Nanobody variants against a bacterial DnaJ fusion protein

The target is a bacterial fusion of alkaline phosphatase and a DnaJ domain-containing chaperone protein, and the sequence used may cover only one domain.

Target sequence: MLPLLFTPVTKGSGGSGGSGGSGRDLRAELPLTLEEAFHGGERVVEVAGRRVSVRIPPGVREGSVIRVPGMGGQGNPPGDLLLVVRLLPH

Starting nanobody (VHH): QVQLQESGGGLVQAGSSLRLACAATGSTSGINDMGWYRQAPGKQRGMVAIISNGGRTKYADSVKGRFTISRDNAKNTVYLQMNSLKPEDTATYYCHAEQYEEEEGEPWISNYWGQGTQVTVSS

Here is the predicted structure of the unmutated complex.
């Protein structure tokens, strides 16, 4: 399990939550070694106390965005989880 | 958005067969790999079988020779034929689809998951 720091993607104050507004997208960097990026695989990441399963396809590149729809911020509809690949030096 | 709906799960005796199906609906352009994953209670979700839009397949070692994944691209549907079922195959089976998109010049890879279908194999 990989605990990541997430930031909301939508801008603006967002102060009125009373009428069933849409959930915000959550964005985090996903650090991968070159070997991990080459092989791909499955990861479990933690989002707001939830476990989210993510497949990483083989051959992802620096800056690739892996999106898991509906796994971002709560709302109607919920926001998306956005993981931005950051390749680690070896 | 893509929606995935699994079907075909159930309770069967060891040695039996089941066929799972998963239909993808919605904005399905750009779907590449589709597959089946499974999760038993207390375990992490694990790959069972993956099939590309070109028909290339990959299987977990524990199911090779017993399970066959296939795909009908015209229906955006993936199937899992499960033969010679064992109690250790008992799990919730999840459909997965990978969709490639481009947004603002950036490559995006969307992970879609179904809600799961239960397969229970009794001894």
């Amino acid at each position: 399990m990989l605990p990541l720091l997430f930031t909301p993607v939508t801008k603006g104050s967002g102060g009125s939550g009373g009428s069933g507004g849409s959930g915000r997208d959550l964005r985090a960097e996903l650090p991968l070694t070159l070997e991990e990026a080459f092989h791909g695989g499955e990861r479990v990441v933690e989002v707001a106390g939830r476990r989210v399963s993510v497949r990483i396809p083989p051959g992802v590149r620096e800056g690739s965005v892996i999106r898991v729809p509906g796994m971002g911020g709560q709302g109607n509809p919920p926001g998306d989880l956005l993981l931005v690949v950051r390749l680690l030096p070896h | 958005q893509v929606q995935l709906q699994e079907s075909g799960g159930g309770l069967v005796q060891a040695g039996s067969s089941l066929r799972l199906a998963c239909a993808a609906t919605g904005s399905t352009s750009g779907i590449n790999d589709m597959g089946w994953y499974r999760q038993a209670p207390g375990k992490q979700r694990g790959m069972v079988a993956i099939i590309s839009n070109g028909g290339r397949t990959k299987y977990a070692d524990s199911v090779k020779g017993r399970f066959t994944i296939s795909r009908d691209n015209a229906k955006n549907t993936v199937y899992l034929q499960m033969n010679s079922l064992k109690p250790e195959d008992t799990a919730t089976y999840y459909c997965h689809a990978e969709q490639y998109e481009e947004e603002e010049g950036e490559p995006w890879i969307s992970n879609y998951w179904g809600q799961g279908t239960q397969v229970t194999v009794s001894s």

Residues are numbered sequentially along each chain, not by an antibody scheme. All structures and changes in binding described here come from computation, not experiment.

The starting design lays CDR3 along a target strand, with backbone hydrogen bonds from P107, I109 and N111 to target V65 and R67. Binder E101 forms a salt bridge with target R67, and S110 and Y112 hydrogen bond to it. Target R55 makes salt bridges with binder D33 and E98 and also meets H96 and N111. From the framework, Y37 hydrogen bonds to target E42, while R45 and W113 rest against target S53. Each variant mutates the parent, meaning the best design so far.

S110W, in CDR3, is predicted to impair binding severely. The serine hydrogen bonds to target R67 and lies against it, whereas the tryptophan variant cannot be placed on the target with any certainty. A large ring beside the bulky binder W108 may be hard to accommodate, but there are no reliable contacts to test that idea. The starting design remains the parent.

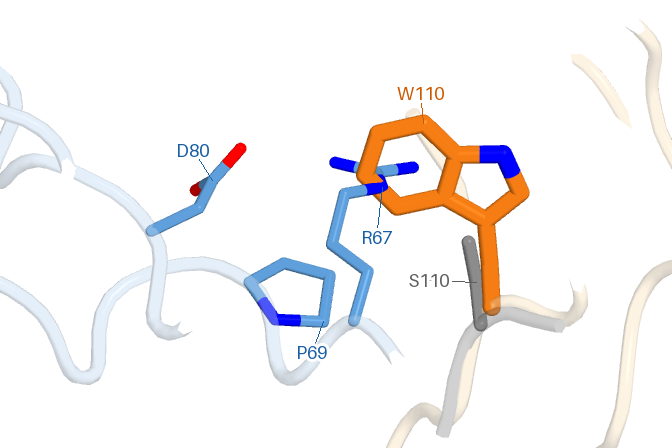
S110W laid onto the starting design's pose near target R67, P69 and D80, with the old side chain gray, the new one orange and target residues blue. Dashes in these pictures mark polar contacts in a single prediction; a bond that most other predictions lack is treated as absent in the text.

W108V, also in CDR3, is predicted to improve binding. The tryptophan covers target V65, R67 and L82, and the valine keeps V65 and R67 but no longer reaches L82. Lost contact does not explain a gain. One possibility is that valine, which favors an extended backbone, suits a segment running alongside a target strand. This variant becomes the parent.

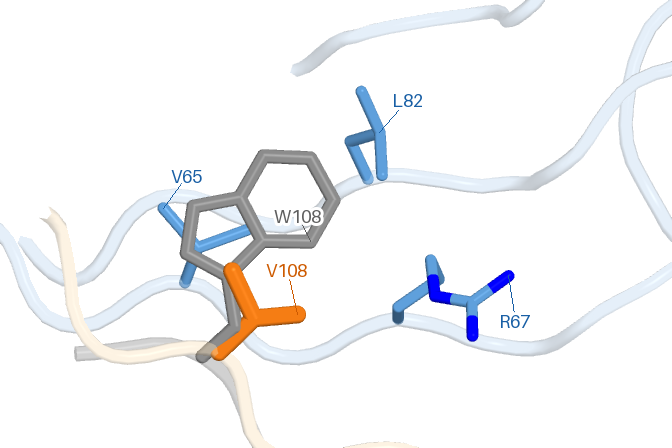
W108V with target V65, R67 and L82.

N111D brings a large predicted loss of binding. The asparagine sits against target V54 and R55 and hydrogen bonds to the backbone of R55, while its own backbone pairs with target R67. With aspartate, no dependable binding arrangement emerges. Aspartate is similar in size but charged, and its side chain cannot donate a hydrogen bond, so it is probably costly to enclose against the target's backbone. The mutation is dropped.

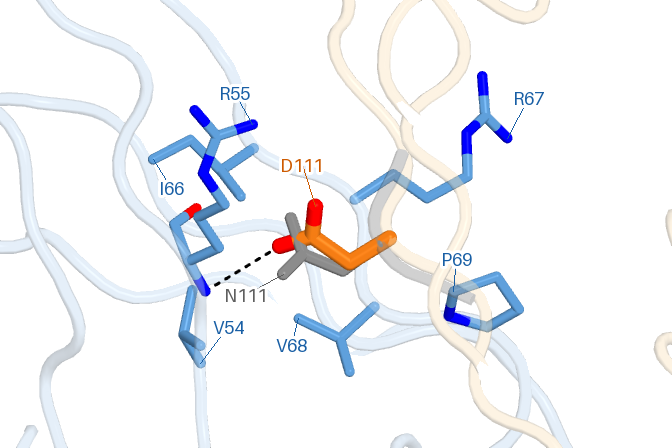
N111D among target V54, R55, I66, R67, V68 and P69.

S110W, now made on the parent carrying V108, is predicted to improve binding. The serine's hydrogen bond to target R67 is lost, and the indole lies against both R67 and target P69. Flat aromatic rings generally sit well on arginine and proline. Nearby, binder V108 loses touch with target V65, and N111 with target V54. Only W108V separates this variant from the earlier S110W, so the effect at 110 depends on position 108, perhaps because two tryptophans crowd the loop. The parent is now W108V+S110W.

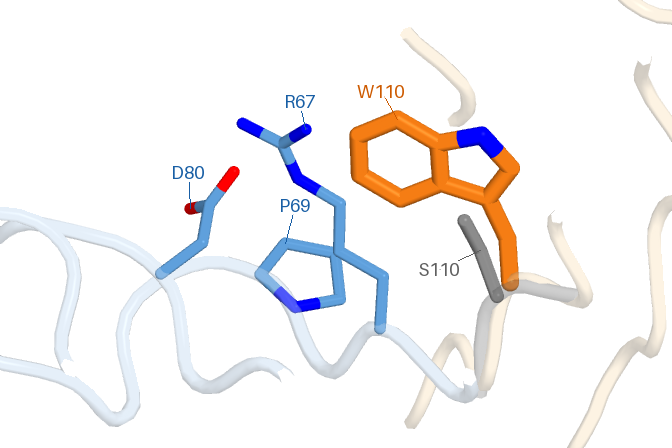
S110W with target R67, P69 and D80.

E98I+E101D, both in CDR3, is predicted to improve binding further. E98 gives up a salt bridge with target R55 and contact with target P57, and the isoleucine only grazes them. Position 101 has no lasting contact with the target in either this parent or the variant. Elsewhere, binder I50 comes against target R55, and P107 loses its backbone hydrogen bond to target V65. These contacts do not clearly account for the gain, and neither mutation can be credited alone. Both are carried forward.

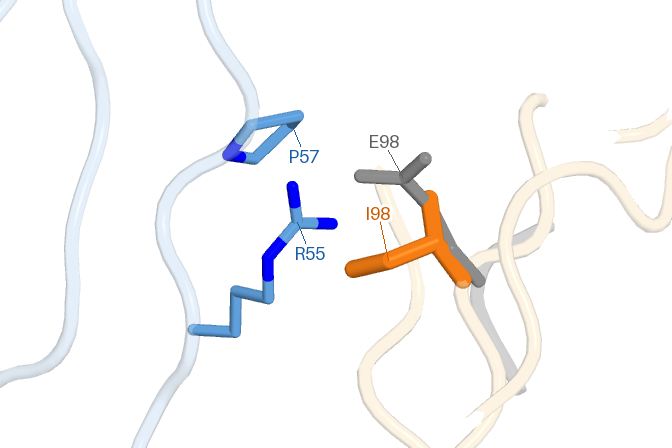
E98I with target R55 and P57.

I50W, in CDR2, leaves predicted binding about the same. Isoleucine and tryptophan both rest against target R55, and the larger ring finds no new partner. This site seems to have room for bulk without rewarding it. The parent keeps I50.

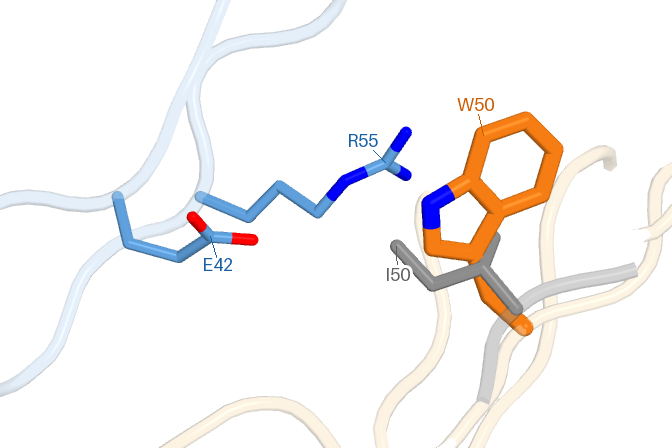
I50W near target E42 and R55.

Y112N, near the end of CDR3, is predicted to make little difference to binding. The tyrosine lies against target P69, which the asparagine only brushes. Binder Q1 picks up a contact with that proline and may partly stand in for the ring. The mutation is not kept.

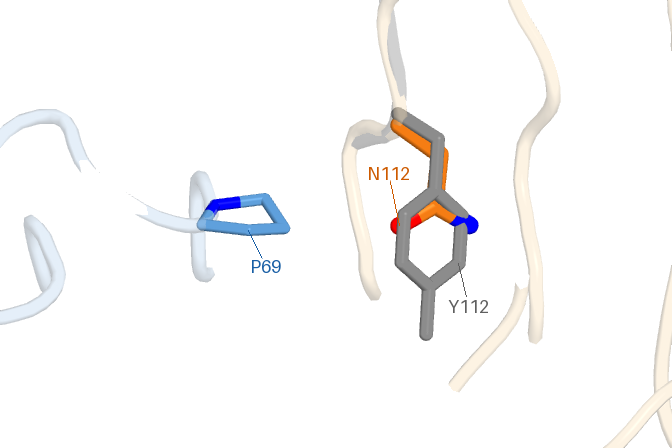
Y112N beside target P69.

With I109F, in the strand-pairing stretch of CDR3, predicted binding is essentially unchanged. The isoleucine touches target P57, and the phenylalanine extends this to target V60, S64 and I66, keeping the backbone hydrogen bonds to target V65 and R67. Binder P107 regains its backbone bond to V65, and V108 touches V65 again. This mostly nonpolar patch accepts a ring, yet the added contact brings no evident benefit. I109 stays.

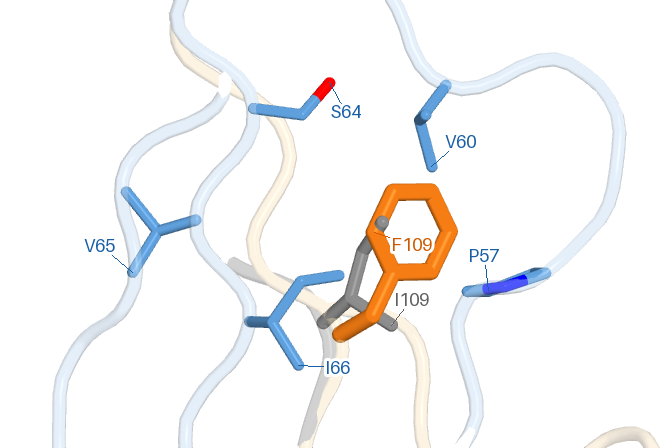
I109F with target P57, V60, S64, V65 and I66.

I50H has no clear effect on predicted binding. Histidine takes the isoleucine's place against target R55, and binder I98 now also leans on that arginine. Since aliphatic, large aromatic and polar aromatic side chains fare alike, CDR2 position 50 appears undemanding. The parent is retained.

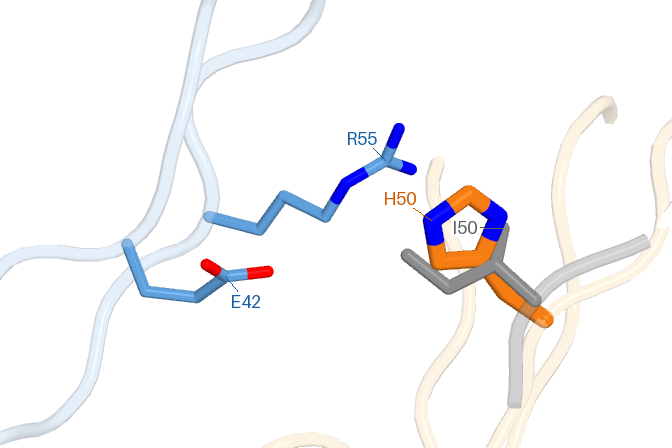
I50H near target E42 and R55.

E103D, in the acidic stretch of CDR3, is predicted to be about neutral for binding. In this parent E103 forms a salt bridge with target R67, and the shorter aspartate preserves it. Binder D33 also settles more closely against target R55. The loop can apparently bring either acid within reach of R67, and E103 is kept.

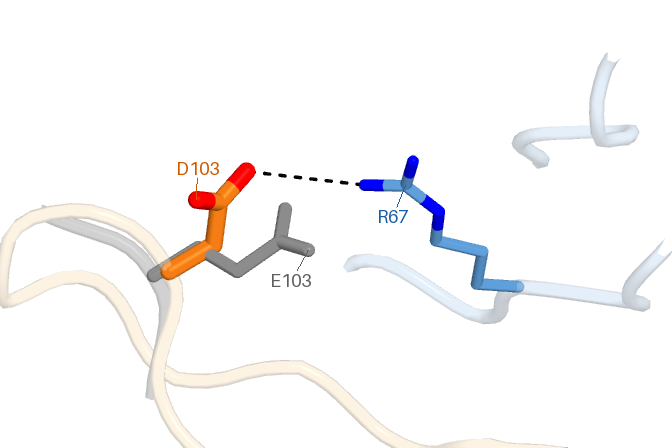
E103D with target R67.

Y112D is predicted neither to improve nor to impair binding appreciably. The tyrosine's contact with target P69 shrinks to a glancing one, this time with no new contact elsewhere. That suggests the ring contributes little in this parent and that a short acid is tolerated here. The parent does not change.

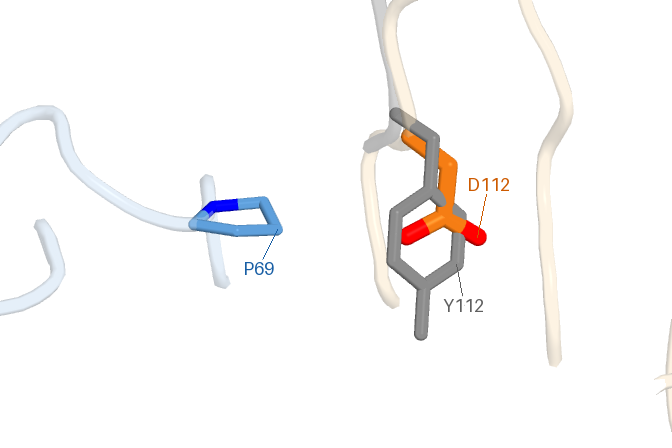
Y112D beside target P69.

For V108F, the prediction is binding much like the parent's. The valine touches only target R67, while phenylalanine also reaches target V65 and L82, as the original tryptophan did. Covering those hydrophobic residues again gives no advantage. The result also shows that a ring at 108 can coexist with binder W110, so any clash between the two positions may be particular to tryptophan or to the earlier loop sequence. V108 stays.

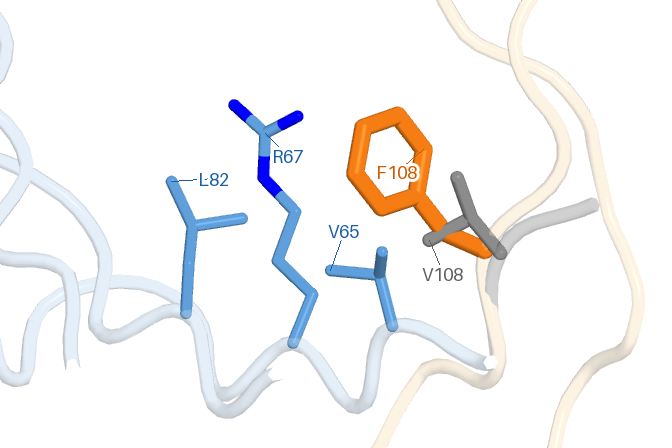
V108F with target V65, R67 and L82.

Y100S+Y112E, both in CDR3, is predicted to impair binding sharply. Y100 only skims target P57, and the serine has no persistent target contact. At 112, glutamate keeps just a faint touch on target P69, where tyrosine lay against it. These modest changes do not explain so large a loss. The tolerance of asparagine and aspartate at 112 casts suspicion on Y100S, perhaps through the shape of the loop, but neither mutation is tested alone. Both are discarded.

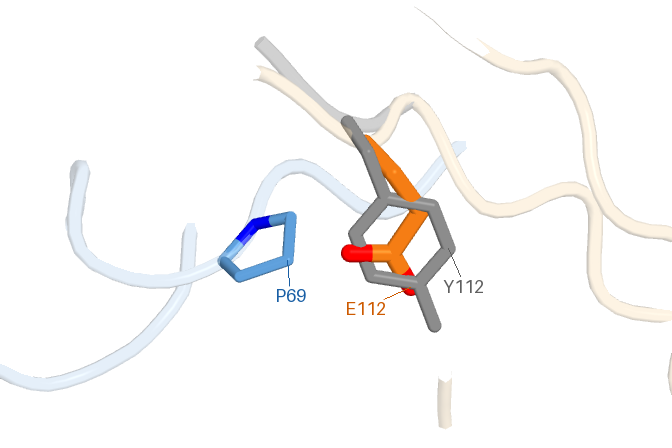
Y112E beside target P69.

N111G leaves predicted binding roughly where it was. Glycine loses the asparagine's contact with target R55 and its hydrogen bond to that residue's backbone, but keeps the backbone pairing with target R67. Binder I98 gains a contact with target P57. The side-chain hydrogen bond therefore looks dispensable, which suggests that the trouble with aspartate came from the charge it introduced. The parent keeps N111.

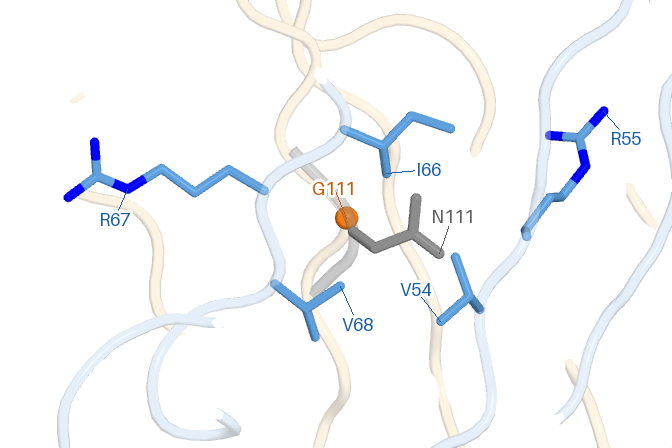
N111G among target V54, R55, I66, R67 and V68.

D33G+Y112N, in CDR1 and CDR3, is predicted to impair binding. Glycine removes the salt bridge from D33 to target R55, and the asparagine again keeps only marginal contact with target P69. Binder I50 comes away from R55 as I98 moves against it. Y112N alone was about neutral on this same parent, so D33G is the likely cause. With binder E98 already replaced, it takes away the remaining acidic partner of target R55. The pair is rejected.

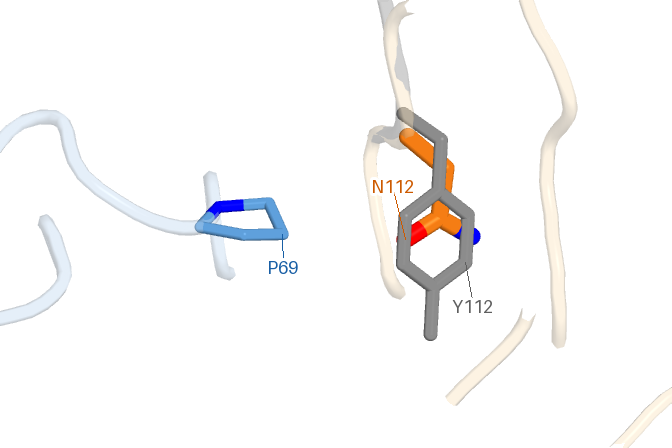
Y112N beside target P69.

N111F is predicted to impair binding greatly. In place of the asparagine's contacts with target R55 and R67, the variant has no trustworthy placement on the target at all. A phenyl ring is probably too large for a position held so close to the target's backbone. Together with the glycine and aspartate results, this points to a need for a small, uncharged residue. N111 is retained.

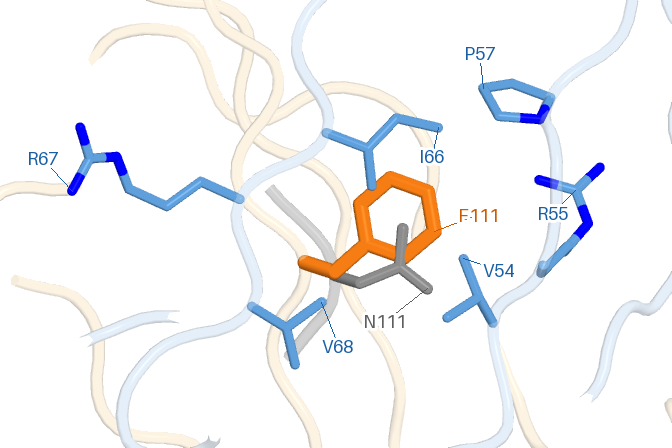
N111F among target V54, R55, P57, I66, R67 and V68.

E103D+V108E, both in CDR3, produces little change in predicted binding. Where valine simply touched target R67, E108 forms a salt bridge with it and also lies against target V65. D103 loses the salt bridge that E103 had with R67, although it kept that bridge as a single mutation. Binder N111 adds a contact with target V68. The arginine seems to swap one acidic partner for another with no net gain, and the parent stands.

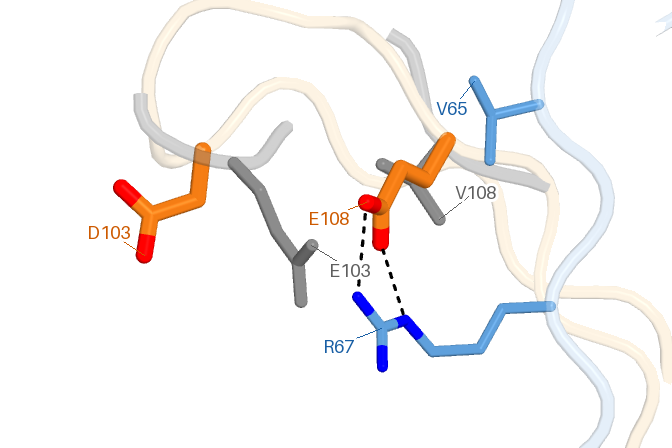
V108E+E103D with target V65 and R67.

W110S, a return to the starting residue, is predicted to leave binding about level. The indole's contacts with target R67 and P69 give way to the serine's hydrogen bond to R67. Tryptophan was an improvement before E98I+E101D came in, so its advantage seems to depend on the rest of CDR3, and the contacts do not show why. The parent keeps W110.

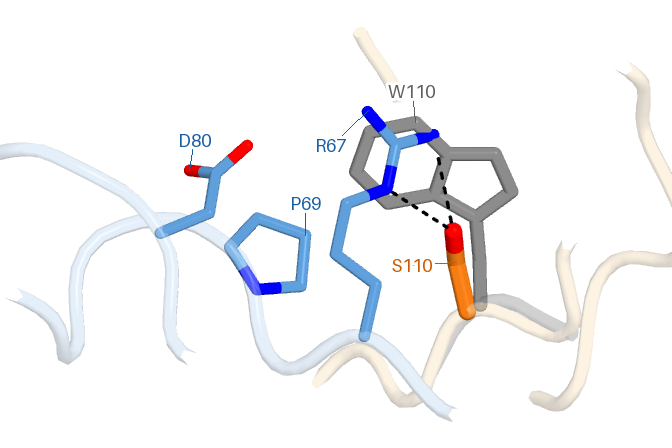
W110S with target R67, P69 and D80.

The best design overall is E98I+E101D+W108V+S110W. It is predicted to bind far better than the starting design, and its interface is modelled with confidence.

Final sequence: QVQLQESGGGLVQAGSSLRLACAATGSTSGINDMGWYRQAPGKQRGMVAIISNGGRTKYADSVKGRFTISRDNAKNTVYLQMNSLKPEDTATYYCHAIQYDEEEGEPVIWNYWGQGTQVTVSS

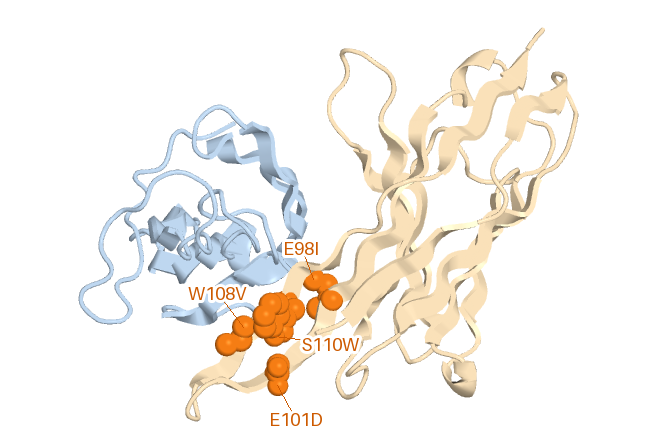
The whole final complex, with the target pale blue, the binder pale orange and the side chains that differ from the start as orange spheres.

Against this target, the predictions favor a CDR3 that pairs like a strand with target V65 and R67, through the backbone of binder positions 109 and 111. Position 109 takes a hydrophobic side chain, isoleucine or phenylalanine, toward target P57. Position 111 is best kept small and uncharged, with asparagine or glycine accepted and aspartate or phenylalanine strongly disfavored. The predictions also favor an acidic partner for each of the two central target arginines: binder D33 for R55, and an acid at 103 or 108 for R67. Framework Y37, R45 and W113 hold their contacts with target E42 and S53 from start to finish, though their importance is untested.

At binder position 108, valine is preferred to the original tryptophan, and phenylalanine does about as well as valine in the final background. Position 110 there can be tryptophan, lying over target R67 and P69, or serine, hydrogen bonding to R67. I98 and D101 are favored as a pair. Position 50 accepts varied side chains and 112 tolerates asparagine or aspartate, while extra hydrophobic contact at 108 or 109 earns no predicted gain. The changes to avoid are an acid or a bulky ring at 111, removal of D33, Y100S together with Y112E, and tryptophan at both 108 and 110, which fares very poorly in the starting loop.